Reading a minibinder interface through its side chains

The target is the electron transfer subunit of dihydroorotate dehydrogenase B (NAD(+)), from the Cyanobacteriota/Melainabacteria group.

Target sequence: MQEKCRILDHQKVAPFHFKITLVSKYISSHAEPGQFVNVRCSQDYDPLLRRPLGVHNVNPEEEIFELLYEIVGKGTELLSKHQVGQEIDILGPLGNGFDINKDKKVAILVAGGMGVAPLLYLAKFLRSTIHDPRSIHILIGTKTKELILAEKEFKTLTDNVIVSTDDGSYGKKGFVSDVLLETLDPRTIDASATIYACGPKPMLKAIAEIAFQKKIDCQVSMEARMACGIGTCLGCVINTTKGYQKVCDDGPVFDAKEIVWTS

Starting binder sequence: NEREREIEILENKLQKLMGRLQAAMEEKAELEKLLAEVQNQGGDQELIMMVQEMIAGVEMDMIEMMQVMMDLMEEIAELRAQ

This is the structural model for those sequences.
């Protein structure tokens, strides 16, 4: 569905990172975790300034949804200049979201950098289906403390939020994949767990390898790659066991076993 | 001081974009290799066009990143000239 959505709020949440709140009855009611929208970032009619952004949060009762984004090119730079009360042309919800199996009792969400963006909505949705908040684990990895996003929001959903930084400036020092290994204690985690990951490709590869070795279901969102700023998603391609696929058409969420990890 | 901190924030963003640009260059090279393989194997025209569109997309991403990087470098230079 294509519609003009009014901006209710637009905040810089970190250097070069913004959260925008938009009014839409349709998107707030129909968007599923892991889906995205195409955002028109220009007041001009330049079609190349559409950008795919993952749905960060919804509130159907308030008829609003949120997007979290980083300035990575001219399109997202222009988007950041939009003001409260203006309307933005939105196309969505789009894409194939996370496949949530109700028989799974434990969820482990692994976010690298901007990978937090789609995972907040997923965590909120899972809290409505997994009654014990101790069965939801949120692992956030960034390079430095200044790049941590959404930690407070995740903590409203569960106490099981662990942050790692590569430089050790906050939380645990090291890679979020090491935190995942520590979290996967065989005494507390079994085949009823599912790993949901979003972040840089090297992180996703490491998470997928751990999940394969531990025989734990794993889904990956390639959304962080889509945020590179092309409205047509022409540059968003991955190699899968089914051949090359466009992330915007066939994803952004894939079973980790389907991805051919080449780097 | 506040100006030095602002410069550091901009420099950190510039470094992050430089890393993304390098990754895009590597991806473009990978896609160019794929295109050559598809053409050499007599791949159908739809697959060739799809790979060409993918390369064009990566090139546009690189251009957009470079535009923001140039804006950052100019802003850093202005702050240092103060």
């Amino acid at each position: 569905m294509q519609e003009k959505c009014r901006i209710l709020d637009h905040q810089k949440v970190a250097p070069f990172h913004f959260k925008i709140t938009l009014v839409s009855k349709y998107i707030s009611s129909h968007a599923e975790p892991g889906q995205f929208v195409n955002v028109r970032c220009s007041q001009d009619y330049d079609p190349l300034l559409r950008r795919p952004l993952g749905v960060h949060n919804v509130n159907p009762e308030e008829e609003i949804f949120e997007l979290l984004y980083e300035i990575v090119g001219k399109g997202t730079e222009l988007l950041s200049k939009h003001q409260v009360g203006q309307e933005i042309d939105i196309l969505g919800p789009l894409g194939n979201g996370f496949d949530i199996n109700k028989d799974k009792k434990v969820a482990i969400l692994v976010a690298g950098g901007m990978g937090v963006a789609p995972l907040l909505y997923l965590a909120k949705f899972l809290r409505s289906t997994i009654h014990d908040p101790r069965s939801i684990h949120i692992l956030i990895g960034t390079k430095t403390k200044e790049l941590i996003l959404a930690e407070k929001e995740f903590k409203t959903l569960t106490d099981n939020v662990i942050v790692s930084t590569d430089d050790g400036s906050y939380g645990k020092k090291g890679f979020v994949s090491d935190v995942l290994l520590e979290t996967l204690d065989p005494r507390t985690i079994d085949a009823s767990a599912t790993i949901y990951a979003c972040g840089p490709k090297p992180m996703l590869k490491a998470i997928a390898e751990i999940a394969f070795q531990k025989k734990i279901d794993c889904q990956v969102s390639m959304e962080a790659r889509m945020a590179c700023g092309i409205g047509t998603c022409l540059g968003c391609v991955i190699n899968t066991t089914k051949g090359y696929q466009k992330v915007c058409d066939d994803g952004p969420v894939f079973d980790a076993k389907e991805i051919v990890w080449t780097s | 001081n506040e100006r030095e901190r602002e410069i550091e924030i901009l420099e950190n963003k510039l470094q992050k974009l430089m890393g993304r640009l390098q990754a895009a260059m590597e991806e473009k090279a990978e896609l160019e290799k794929l295109l050559a393989e598809v053409q050499n194997q007599g791949g159908d025209q739809e697959l060739i066009m799809m790979v060409q569109e993918m390369i064009a997309g990566v090139e546009m991403d690189m251009i957009e990143m470079m535009q923001v990087m140039m804006d950052l470098m100019e802003e850093i230079a202005e702050l240092r000239a103060q």

Every structure and binding effect described here comes from computation, with no measurement behind it.

What happens when p.Gln67Arg puts a positive charge on the second helix of the starting binder, our first parent?

Prediction: a large loss. Gln67 only grazes the target's Lys74, and the arginine mutant cannot be placed reliably on the target. Repulsion between arginine and lysine is a plausible cause, though there are no dependable new contacts to confirm it.

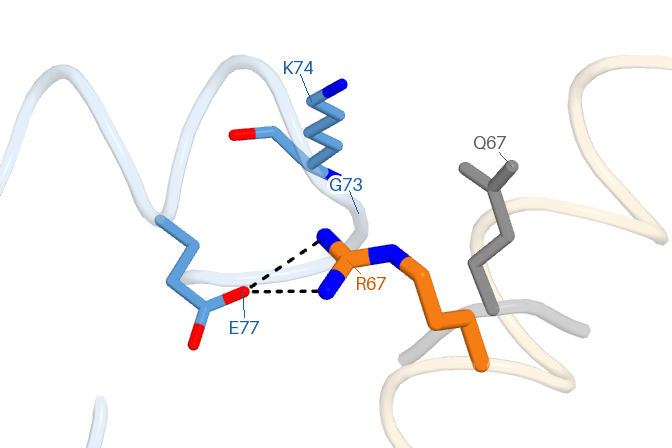
The p.Gln67Arg site, with the old side chain in gray, the new one in orange, and target residues Gly73, Lys74 and Glu77 in blue. In every panel, a dashed line is a polar contact in that particular model; a bond that most other predictions lack is treated as absent in the text.

How does a charge reversal on the same helix, p.Glu64Lys, fare?

Prediction: this mutant is expected to bind far worse. Glu64 forms a salt bridge with the target's Arg51, rests against its Gly73 and Lys74, and hydrogen bonds to the backbone of its Lys74 and Gly75. With lysine, no trustworthy bound arrangement emerges. Lysine's charged amine cannot accept hydrogen bonds and would face a positive arginine, so it probably undoes several interactions at once.

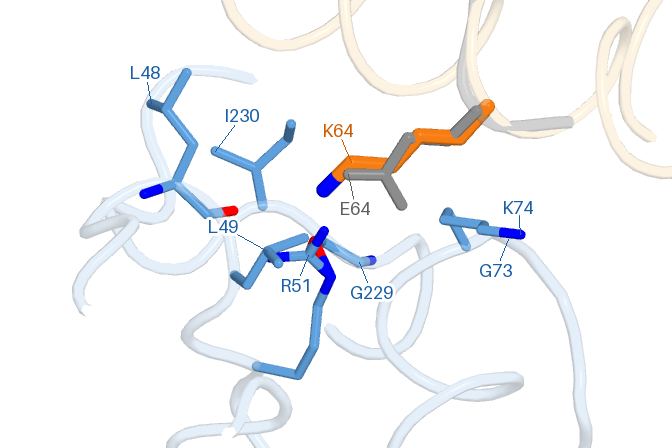
The p.Glu64Lys mutant laid onto the parent's pose, with target residues including Arg51, Gly73 and Lys74.

What follows from p.Leu72Gly, which removes a side chain farther along the second helix?

Prediction: a large loss against the parent. Leu72 lies against the target's Phe16, and without it the binder's placement becomes uncertain. Glycine offers no nonpolar side chain to the aromatic ring and also tends to loosen helices, so either effect could be responsible.

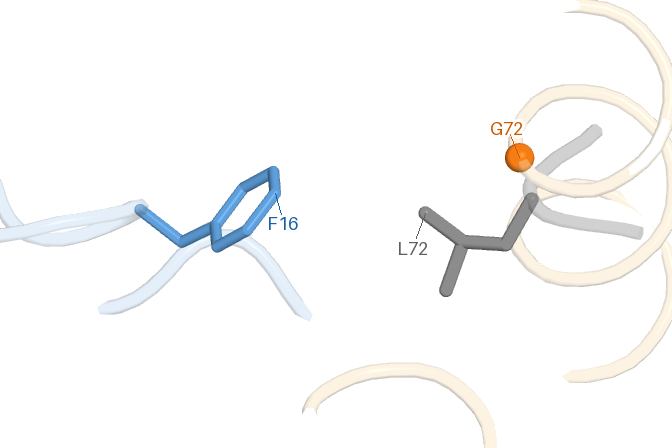
The p.Leu72Gly site beside the target's Phe16.

On the binder's first helix, what does p.Glu27Arg do?

Prediction: much weaker binding. Glu27 pairs with the target's Arg225, whereas the mutant settles into no convincing complex. The replacement would set two positive side chains together, which likely turns an attraction into a repulsion.

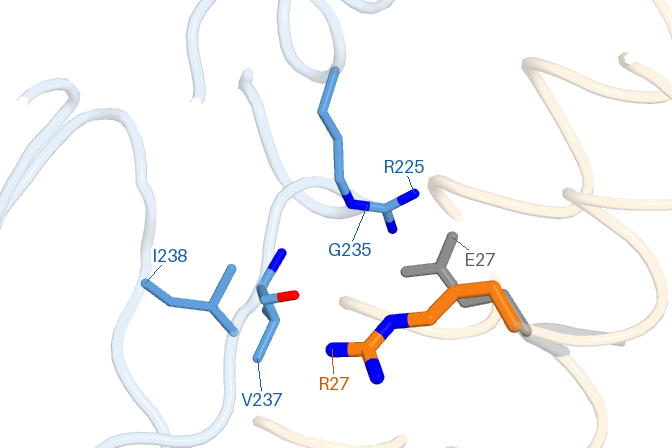
The p.Glu27Arg mutant laid onto the parent's pose, with target residues Arg225, Gly235, Val237 and Ile238.

And if that position takes a shorter acid, through p.Glu27Asp?

Prediction: essentially no change, so the parent stays. Asp27 preserves the salt bridge to the target's Arg225, suggesting that this pairing tolerates a shorter reach. Elsewhere, binder Asp61 gains a hydrogen bond to the backbone of target Ile230, while binder Met50 loses touch with target Tyr244.

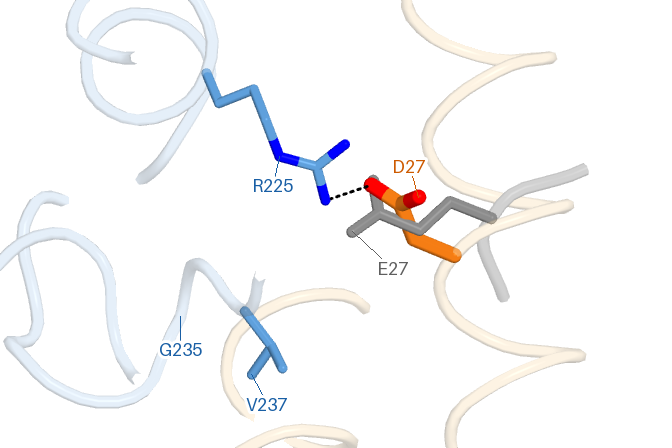
The p.Glu27Asp site with target residues Arg225, Gly235 and Val237.

What comes of p.Leu10Arg, which exchanges a nonpolar side chain for a charged one early in the first helix?

Prediction: a gain, and this mutant becomes the parent. Leu10 sits against the target's Phe16. Arg10 only brushes that ring, but the binder's neighbouring Ile9 now meets it. Isoleucine may take over the nonpolar contact while arginine suits a partly exposed position, although the contacts alone do not clearly explain the improvement.

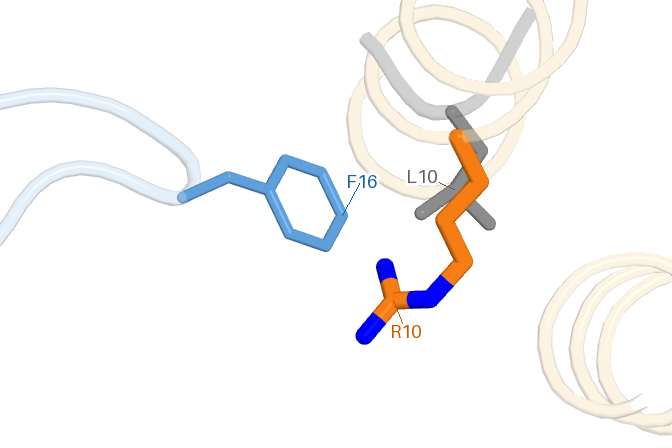
The p.Leu10Arg site next to the target's Phe16.

With Arg10 in place, how does the first helix respond to p.Lys16Asp?

Prediction: the mutant is modelled to bind better and is carried forward as the parent. Lys16 forms a salt bridge with the target's Glu70. Asp16 pairs with the target's Lys143 instead, while remaining near the negative Glu70. The new pairing seems to outweigh that repulsion, perhaps because the binder's Lys13 and Arg20 already supply Glu70 with positive partners.

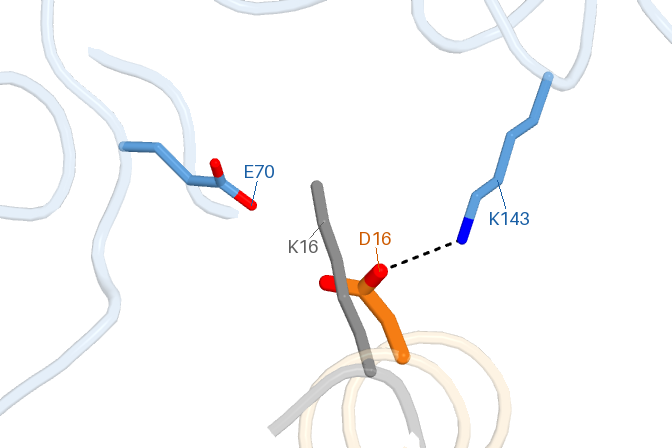
The p.Lys16Asp site with target residues Glu70 and Lys143.

What is the effect of adding an acid to the second helix with p.Val68Asp?

Prediction: binding falls sharply. Val68 nestles against the target's Gly73. Asp68 hydrogen bonds to that glycine's backbone, but also brings its charge close to the target's Glu77, and binder Asp61 loses its contact with target Ile230. The hydrogen bond probably cannot repay the repulsion and the cost of stripping water from a carboxylate.

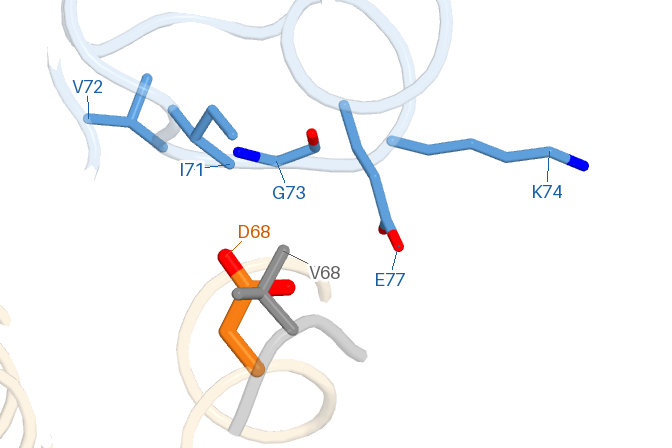
The p.Val68Asp site among target residues Ile71, Val72, Gly73, Lys74 and Glu77.

One helical turn onward, does p.Asp71Arg make a difference?

Prediction: no appreciable one, and the parent keeps Asp71. That aspartate lies near the like-charged Glu77 of the target, whereas Arg71 leans on Glu77 and forms a salt bridge with it. The contacts look more favorable and so do not explain the even result. Competition from water may leave this ion pair worth little.

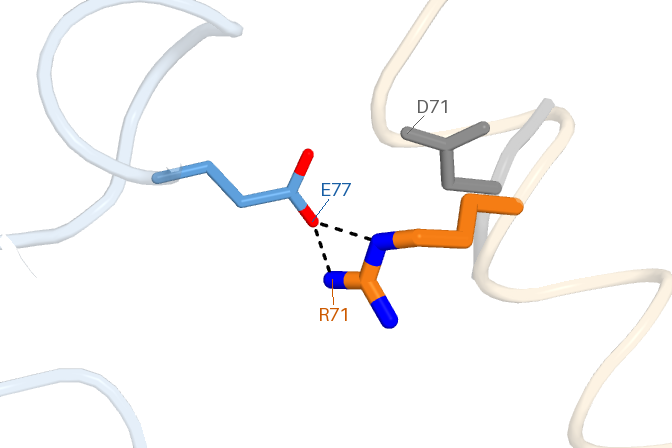
The p.Asp71Arg site beside the target's Glu77.

Back on the first helix, how does p.Arg10Lys compare with the parent?

Prediction: the two are about level, and Arg10 is retained. Both side chains make only glancing contact with the target's Phe16. This suggests that the earlier predicted gain needs nothing peculiar to arginine, since another long, positive side chain serves about equally.

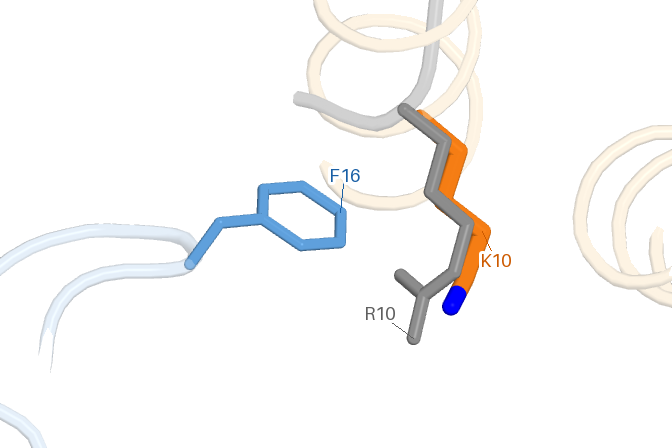
The p.Arg10Lys site with the target's Phe16.

What if an aromatic ring enters the first helix, through p.Glu27Tyr?

Prediction: binding holds roughly steady, and Glu27 stays. The salt bridge to the target's Arg225 disappears, but Tyr27 touches the target's Cys228 and hydrogen bonds to the backbone of its Val237. Binder Arg20 also gains a hydrogen bond to the backbone of target Gly229. Taken together, the replacements at position 27 suggest that the salt bridge is dispensable when other contacts compensate, while a positive charge is poorly tolerated.

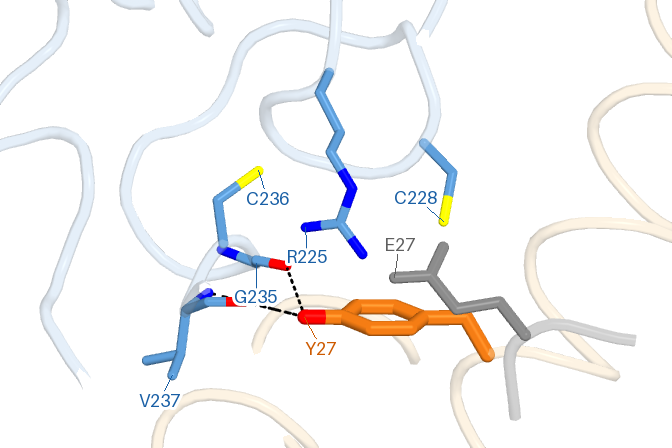
The p.Glu27Tyr site with target residues including Arg225, Cys228 and Val237.

How does a shorter, branched side chain fare in the middle of the second helix, with p.Met60Val?

Prediction: a neutral result, leaving the parent as it is. Met60 has no consistent target partner in this parent. Val60 reaches the target's Leu48, and binder Glu53 picks up contact with target Leu234. These additions may be too small to matter, or may be offset by valine's weaker preference for helices.

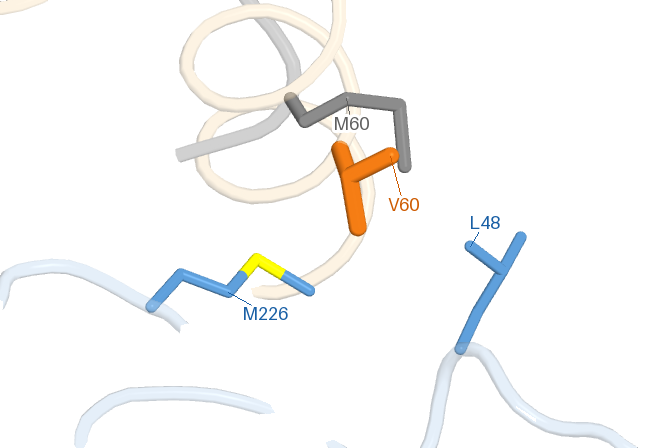
The p.Met60Val site with target residues Leu48 and Met226.

What happens when p.Met54Ser places a small polar residue on the second helix?

Prediction: a gain, making this mutant the parent. Met54 rests against the target's Val237. Ser54 keeps that contact and adds a hydrogen bond to the backbone of the target's Gly235, while binder Met50 gains contact with target Gln245. A small hydroxyl-bearing side chain plausibly fits here because it can satisfy a backbone group that methionine leaves unpaired.

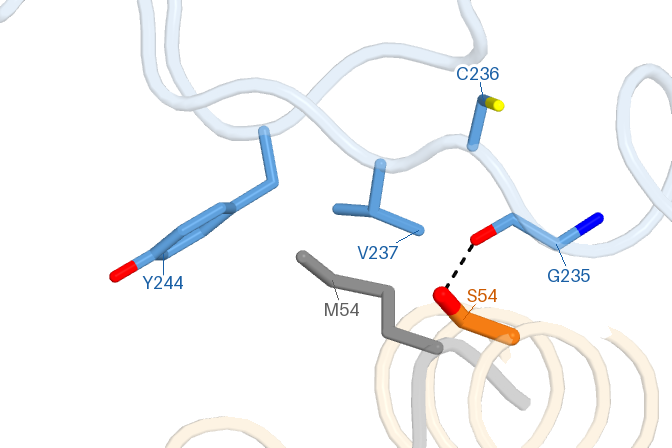
The p.Met54Ser site with target residues Gly235, Cys236, Val237 and Tyr244.

Near the start of the second helix, what does p.Leu47Lys bring?

Prediction: the mutant is expected to bind worse, so Leu47 remains. Leucine lies against the target's Tyr244, whereas lysine finds no lasting partner. Binder Met50 shifts from target Gln245 to Tyr244, apparently without making up for the lost nonpolar contact. Exchanging leucine for a positive residue thus has opposite predicted effects at binder positions 10 and 47.

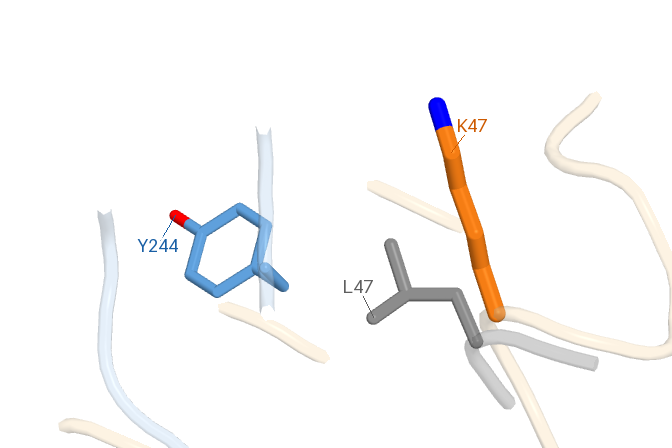
The p.Leu47Lys site beside the target's Tyr244.

The best design of the series carries p.Leu10Arg, p.Lys16Asp and p.Met54Ser. It is predicted to bind far better than the starting binder, and its interface is modelled with confidence.

Final binder sequence: NEREREIEIRENKLQDLMGRLQAAMEEKAELEKLLAEVQNQGGDQELIMMVQESIAGVEMDMIEMMQVMMDLMEEIAELRAQ

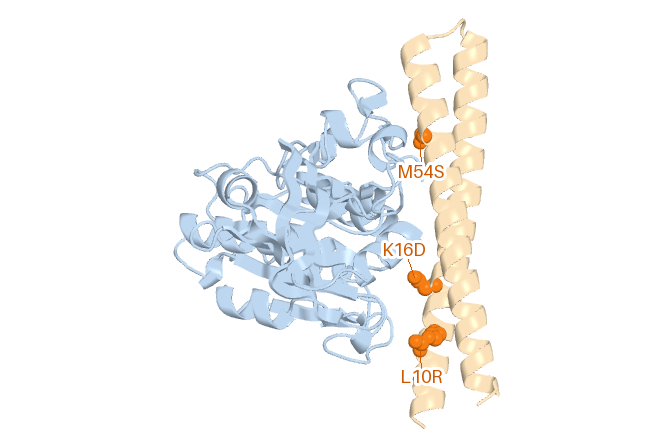
The whole final complex, with the target in pale blue, the binder in pale orange, and the side chains that differ from the start as orange spheres.

Against this target, the predictions favor a binder with nonpolar contacts at both ends of the interface: Ile9 and Leu72 against the target's Phe16, and Leu34 and Leu47 against its Tyr244. Between them, they favor glutamate at binder position 64, engaging the target's Arg51 and nearby backbone, aspartate at 16 facing its Lys143, serine at 54 reaching the backbone of its Gly235, and valine at 68 against its Gly73. Binder Lys13 and Arg20 pair with target Glu70, though, like Ile9 and Leu34, they are not tested by replacement.

There is latitude elsewhere in the binder. Position 10 favors arginine or lysine over leucine, 27 accepts glutamate, aspartate or tyrosine, 60 takes methionine or valine, and 71 takes aspartate or arginine. The predictions argue against positive side chains at 27, 47, 64 and 67, aspartate at 68, and glycine at 72.